Scientist: How does a minibinder grip a surface where greasy leucines and isoleucines lie beside serine hydroxyls and backbone groups that can hydrogen-bond? That is the problem posed by this anti-sigma factor antagonist from Hymenobacteraceae.

The target sequence is: MKIVIEQEPQAYILRLVGEMDASTCLEVDRAIEDALLRPISQLWIDCQGLKYISSAGLGVFISHLGTLESLHIPMVLYGMSDQVRNVFELLGLHMIMTIVPTKEEAALQVKQC

The starting binder is: SINVDGLSPDNRAKAEEIRDLLLTKDIGEDKGAQERVLELLPPEMREEFKVFVKLVRKSKSPGPQMLILQLFFAFLVAFMLQ

The two are predicted to dock like this:
């Protein structure tokens, strides 16, 4: 698992490369925690390089929803493969998380107040 | 709710006890409940459970905590069915 941090004026971006499972997901968890210690306006999760996600990996994102709400920081996930996206949708997570196809659509989430 | 009727009698009993512990105990804080779940789990699921306990402890809201626990239990039953 590789995590690339990219900072843009409107978003703090975590780009995920590889497989997110019980052995690797806590690296992503710590990266999210570190991001939320900063005065960021949005958290973006770039899933274009994400090959696989386990139940523990899904749990990492779910575990931060309360903190993101209290801080008023939108989290947007984008670039998922069909395989990964189907896992999220089968479990209904698309109803409680903002998941969009592309980075360009993530940028539109800011402007749709 | 997750259907456990397809499991072997032994795995069904284990799954039902695990579900009860997850629903009735403060699993993020209750060390005894954690140890009991670990004893009942297939060895292959123990690392997943340890991660879920950490995530439950870090979560600030009961809704996300319940989703995490339901997710874990669904994967446990799927593992036991294979």
């Amino acid at each position: 698992m590789k995590i690339v941090i990219e900072q843009e004026p409107q978003a703090y971006i975590l780009r995920l490369v590889g497989e997110m499972d019980a052995s690797t997901c806590l690296e992503v968890d710590r990266a999210i925690e570190d991001a939320l210690l900063r005065p960021i306006s949005q958290l973006w999760i770039d899933c274009q390089g994400l090959k696989y996600i386990s139940s523990a990996g899904l749990g990492v994102f779910i575990s931060h929803l309360g903190t993101l709400e209290s801080l008023h920081i939108p989290m947007v996930l984008y670039g998922m493969s069909d395989q990964v996206r189907n896992v999220f949708e089968l479990l209904g997570l698309h109803m409680i998380m903002t998941i969009v196809p592309t980075k360009e659509e993530a940028a539109l989430q800011v402007k749709q107040c | 709710s997750i259907n456990v009727d397809g499991l072997s009698p032994d795995n069904r009993a284990k799954a039902e006890e695990i579900r009860d512990l997850l629903l009735t105990k403060d699993i993020g804080e209750d060390k005894g409940a954690q140890e009991r779940v670990l004893e009942l789990l297939p060895p292959e699921m123990r690392e997943e459970f340890k991660v879920f306990v950490k995530l439950v402890r870090k979560s600030k809201s009961p809704g996300p905590q319940m989703l995490i626990l339901q997710l874990f239990f669904a994967f446990l039953v799927a593992f036991m069915l294979q």

Colleague: We can compare a ranked series of variants, each carrying one mutation in the working design, meaning the best binder so far. All structures and effects on binding here are computed predictions, not laboratory measurements. At the start, the binder meets a mostly helical site with its third and fourth helices.

Scientist: The first round is L67I, in the fourth helix. What happens?

Colleague: It is predicted to be tolerated, with no gain, so L67 stays. Leucine rests against target I62, and isoleucine keeps that contact while also reaching target I96. Either nonpolar shape seems to suit this patch.

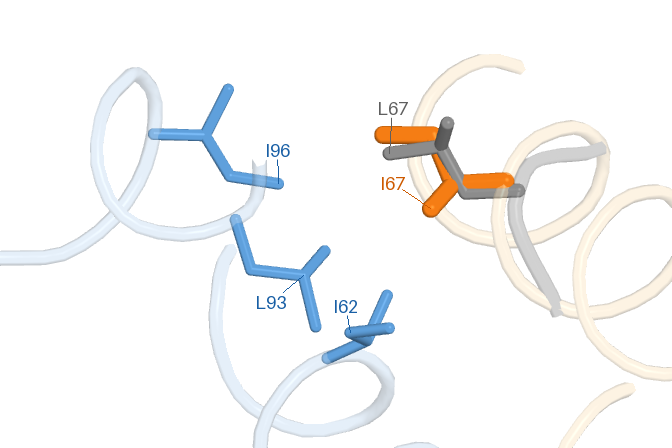
L67I beside target I62, L93 and I96, with the old side chain gray, the new one orange and target residues blue. These views use one predicted model apiece and draw its polar contacts as dashes; the discussion ignores those that don't recur across predictions.

Scientist: What about F75Y, farther along that helix?

Colleague: It is expected to make little difference, and F75 remains. Both rings lie against target S55, and the added hydroxyl finds no hydrogen bond across the interface. Elsewhere, binder E48 loses its packing against target A22.

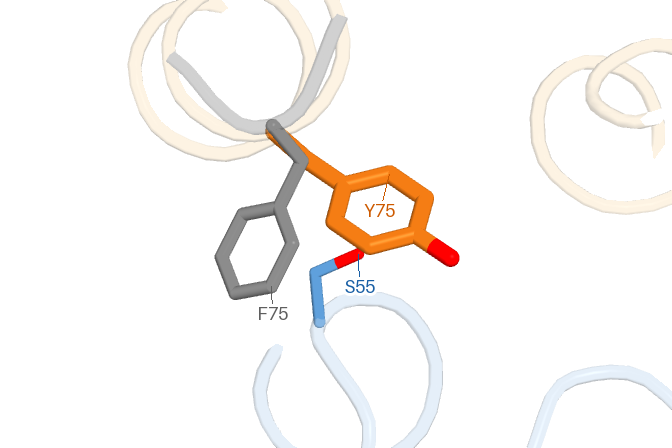
F75Y with target S55.

Scientist: And P64L, also in the fourth helix?

Colleague: That is predicted to be advantageous, and it enters the working design. Proline only grazes target I62 and G66, whereas leucine settles against target L65, plausibly burying more nonpolar surface. Binder V51 also gains contact with target C25, while binder L71 loses target S55.

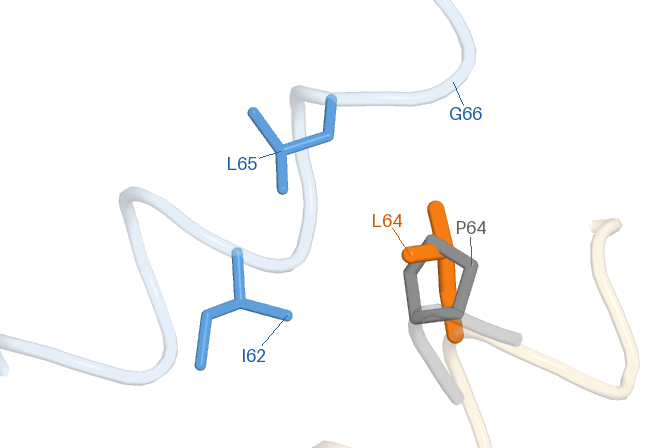
P64L with target I62, L65 and G66.

Scientist: How does V51L fare, in the third helix?

Colleague: It gives a far poorer predicted binder, so V51 stays. Valine nestles against target A22, C25 and A56. With leucine, the binder cannot be placed reliably, leaving no new contacts to interpret. My inference is that the space is too tight for a longer side chain.

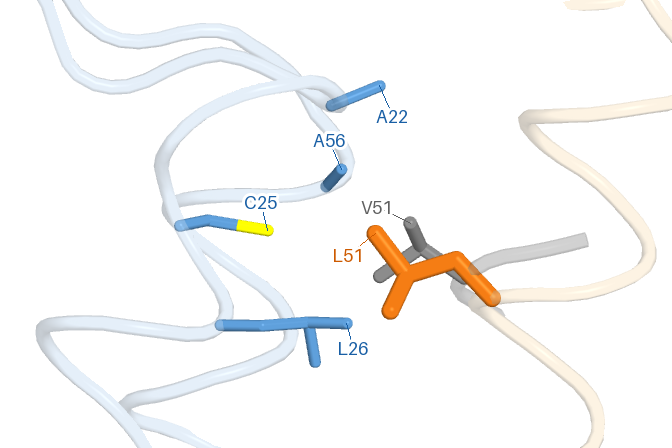
V51L with target A22, C25, L26 and A56.

Scientist: What does L64K do?

Colleague: It is expected to hurt, and leucine is retained. Both side chains touch target L65, so the contacts alone don't explain it. A charged amine may be less welcome beside that greasy residue.

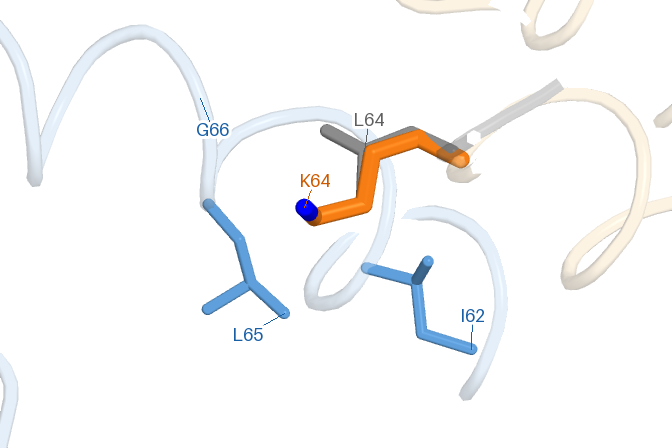
L64K with target I62, L65 and G66.

Scientist: And E48H, in the third helix?

Colleague: That mutation is predicted to be damaging and is dropped. Glutamate lies against target A22 and hydrogen-bonds to target S54 and S55 and to the backbone of target A22 and A56. Histidine keeps only the packing. Binder V51 also trades its previous partners for target L26, while binder L64 gains target I62. A ring probably cannot reproduce the way a carboxylate accepts hydrogen bonds from several directions.

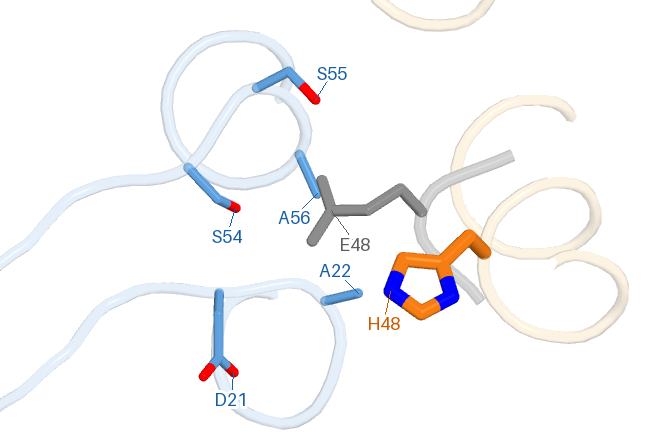
E48H with target A22, S54, S55 and A56.

Scientist: What comes of L55Y, in the same helix?

Colleague: A poorer predicted binder, so L55 stays. Leucine covers target G59, V60 and S63. Tyrosine keeps those, adds target L26 and D29, and hydrogen-bonds to that aspartate. The fourth helix gains contacts too, but binder F52 loses target S55 and A56, and binder V51 loses target C25. The larger ring may shift how the binder sits, at a cost the new contacts don't repay.

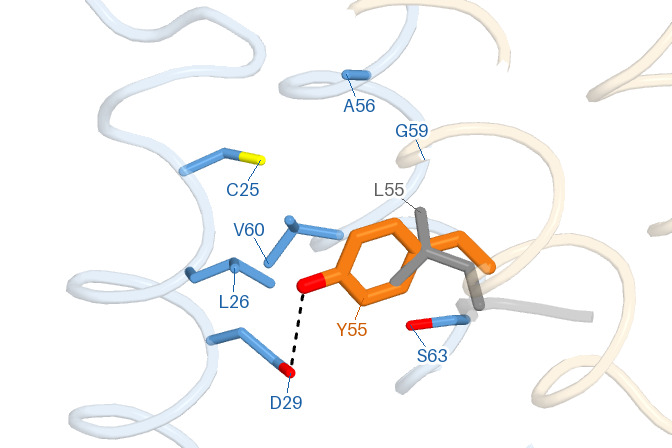
L55Y with target L26, D29, G59, V60 and S63.

Scientist: How about L71V, in the fourth helix?

Colleague: It is expected to help greatly, and it joins the working design. Leucine touches target L58 and L91, and valine holds both while adding target S55. Binder E48 gains a hydrogen bond to the backbone of target S55, binder L67 reaches target L93, and binder F75 reaches target S54. The shorter side chain may let the whole helix seat more closely.

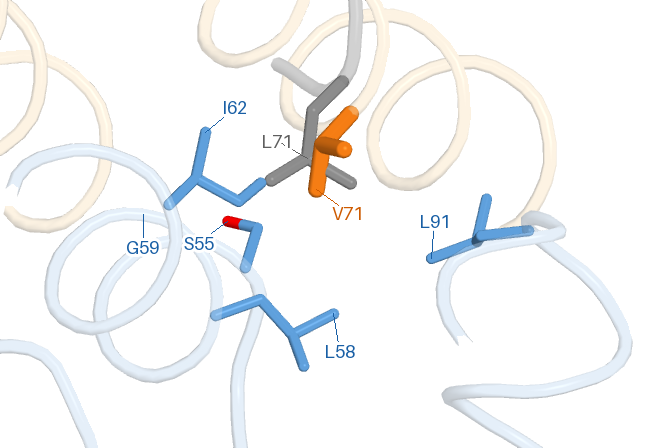
L71V with target S55, L58 and L91.

Scientist: The next round is K54Y, in the third helix. What is the outcome?

Colleague: It is predicted to be neutral and isn't carried forward. Lysine just brushes target L26. Tyrosine makes fuller contact with it, but this seemingly peripheral packing brings no clear benefit.

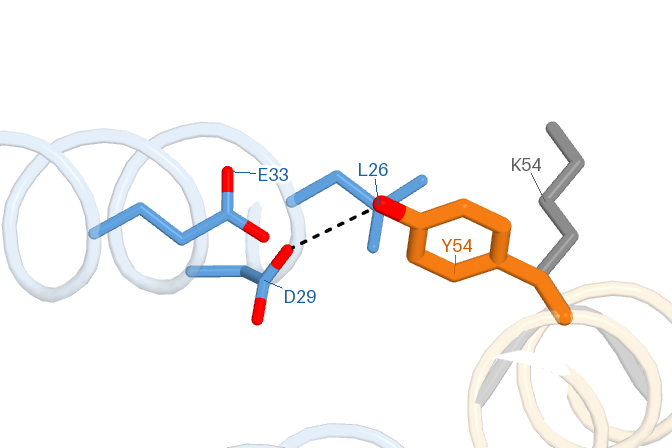
K54Y with target L26, D29 and E33.

Scientist: And E47Y, earlier in that helix?

Colleague: It is expected to hurt, so E47 remains. Glutamate hardly reaches target A22, while tyrosine presses against target A22 and S23. Binder E48 and L55 gain contact with target A56, and binder V51 swaps target C25 for L26. However, binder E48 loses its hydrogen bond to the backbone of target A22, which may be the real cost.

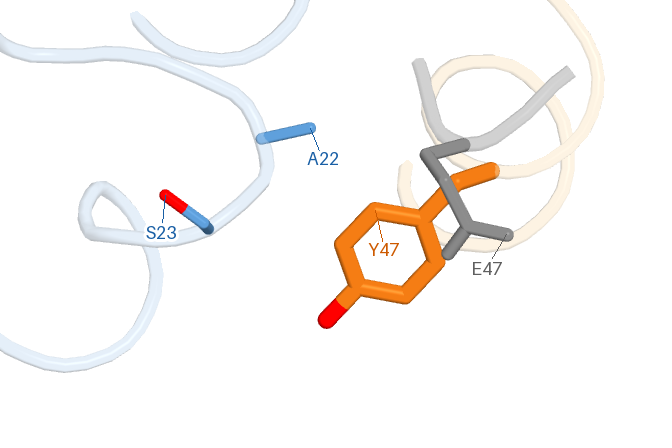
E47Y with target A22 and S23.

Scientist: What happens with K54V?

Colleague: It is predicted to be tolerated, and the working design is unchanged. Lysine's faint contact with target L26 gives way to no lasting contact. Taken with the tyrosine variant, this suggests the position contributes little.

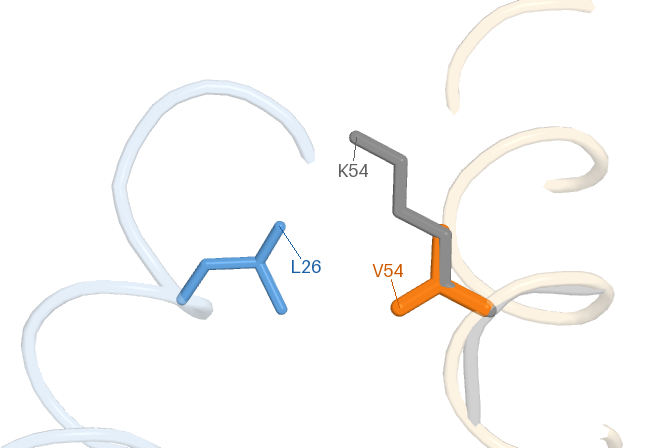
K54V with target L26.

Scientist: How does F52N fare, in the third helix?

Colleague: It makes a better predicted binder, which becomes the working design. Phenylalanine lies over target S55 and A56, whereas asparagine hydrogen-bonds to that serine. Binder F72 now touches target S55 as well, and binder V51 exchanges target C25 for L26. A small amide probably suits the serine hydroxyl better than a bulky nonpolar ring does.

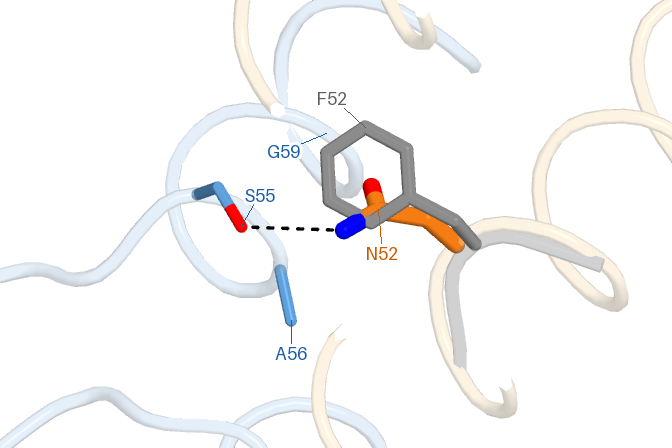
F52N with target S55, A56 and G59.

Scientist: What about reversing a charge with E47K?

Colleague: That is expected neither to help nor to hurt, so E47 stays. Where glutamate skims target A22, lysine rests on it and hydrogen-bonds to target S23. A bond at the rim may do little more than replace one with water.

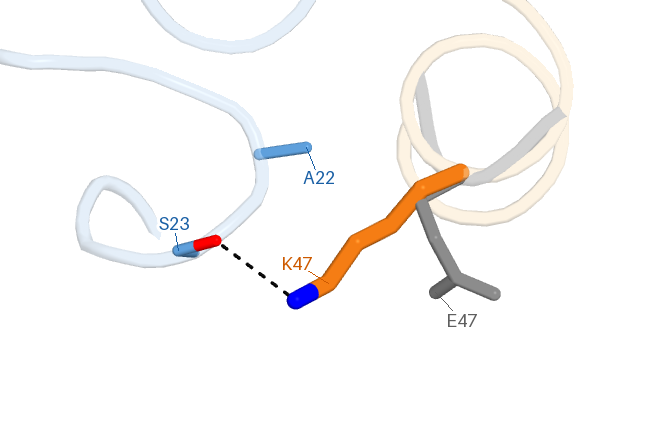
E47K with target A22 and S23.

Scientist: And F75H?

Colleague: It is predicted to be tolerated, without displacing F75. By now phenylalanine touches target S54, S55, L58 and V87. Histidine keeps the serines and hydrogen-bonds to the side chain and backbone of target S55, but gives up the nonpolar partners. Binder E48 loses its backbone bond to that serine, and binder F72 loses contact with it. The gains and losses appear to cancel.

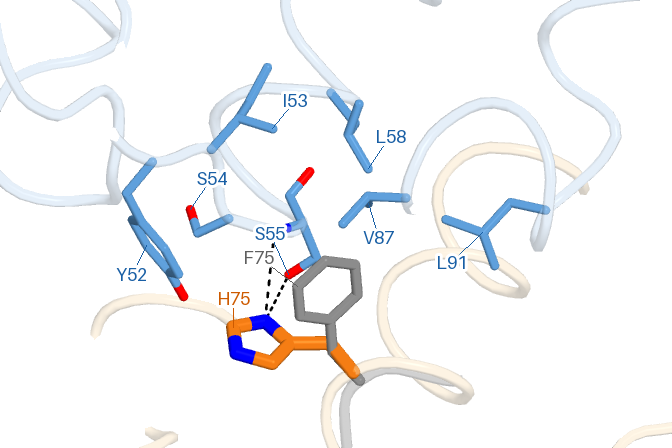
F75H with target S54, S55, L58 and V87.

Scientist: What does K58A do, in the third helix?

Colleague: It gives a comparable predicted binder, and K58 is kept. Lysine forms salt bridges with target D29 and E33, while alanine has no persistent partner. Exposed salt bridges often add little because water already solvates the charges well, and that may apply here.

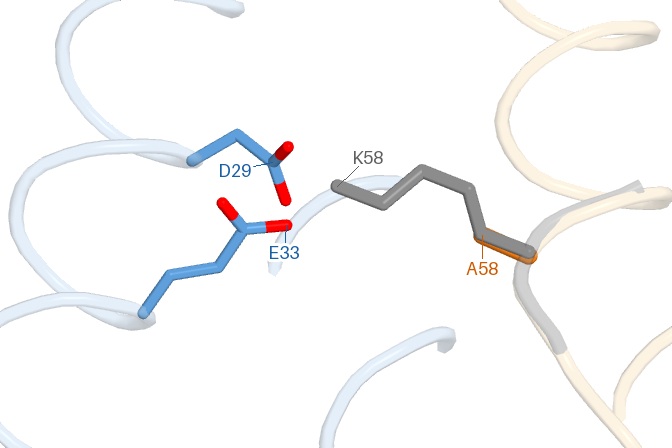
K58A with target D29 and E33.

Scientist: How about L64F?

Colleague: It is expected to leave binding much the same, so L64 stays. Leucine now contacts target I62 and L65, and phenylalanine adds target G66. Leucine apparently supplies enough nonpolar surface already.

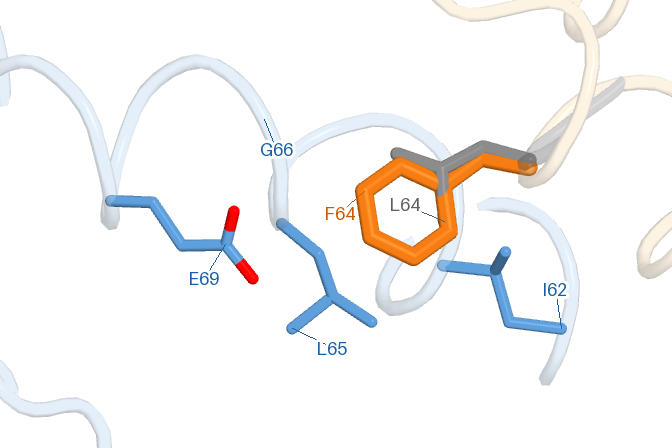
L64F with target I62, L65 and G66.

Scientist: And I2T, in a loop near the binder's N-terminus?

Colleague: It is predicted to be neutral and is left out. Neither residue makes lasting contact with the target, so the added polarity presumably goes unnoticed at the interface.

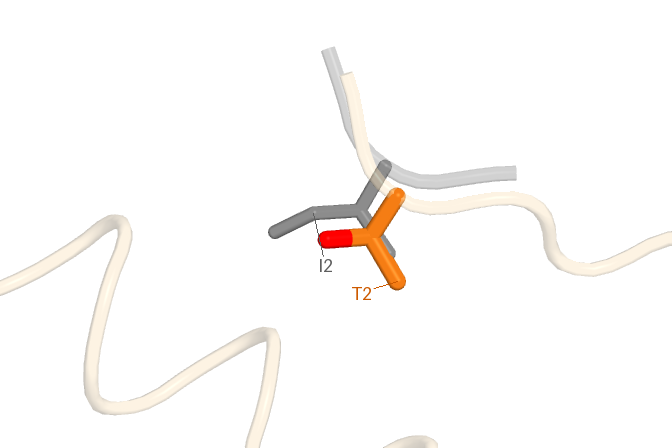
I2T, with no target residue near enough to be drawn.

Scientist: What comes of E47H?

Colleague: It is predicted to be tolerated, and E47 remains. Histidine turns glutamate's glancing contact with target A22 into packing against target A22 and S23, and binder L55 gains target A56. Tyrosine at position 47 reaches the same residues, but histidine, like lysine, leaves binder E48's hydrogen bonds intact. That may explain the difference, although the tyrosine variant also lacks F52N.

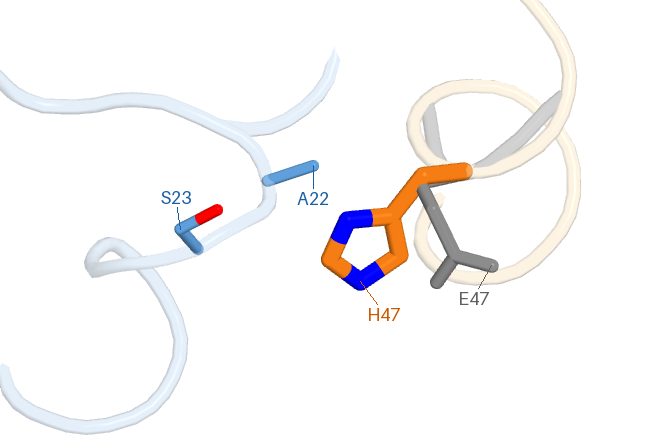
E47H with target A22 and S23.

Scientist: Which design is best overall?

Colleague: The one carrying P64L, L71V and F52N. It is a far better predicted binder than the start, with a confidently modelled interface.

Its sequence is: SINVDGLSPDNRAKAEEIRDLLLTKDIGEDKGAQERVLELLPPEMREEFKVNVKLVRKSKSPGLQMLILQVFFAFLVAFMLQ

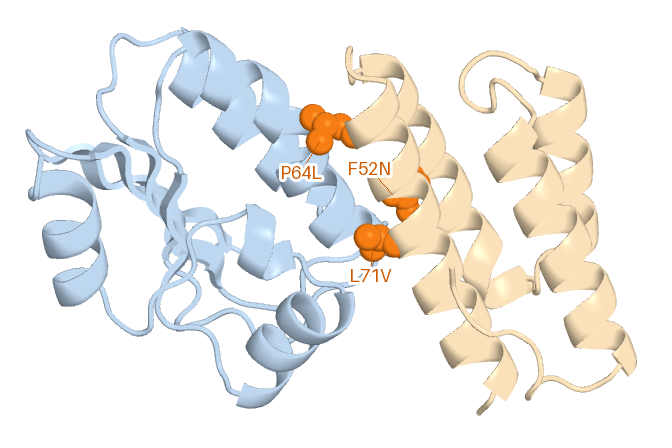
The whole final complex, with the target pale blue, the binder pale orange and the side chains that differ from the start as orange spheres.

Scientist: So what does this target want from a binder?

Colleague: The predictions favor polar partners around target S54 and S55: a carboxylate at binder position 48, which also engages the nearby target backbone, and a small amide at binder position 52. Around these they favor compact nonpolar side chains on the binder, with valine at 51 and 71 and leucine at 55. Binder position 64 does best with leucine or phenylalanine against target I62 and L65. Binder L67, I68, F72 and F75 complete the packing, with isoleucine tolerated at 67 and tyrosine or histidine at 75, while binder positions 54 and 58 appear forgiving.

In the binder, the predictions argue against leucine at 51 or 71, tyrosine at 47 or 55, histidine at 48, phenylalanine at 52, and proline or lysine at 64. They favor a close fit that preserves binder E48's hydrogen bonds over extra bulk that merely touches more of the target.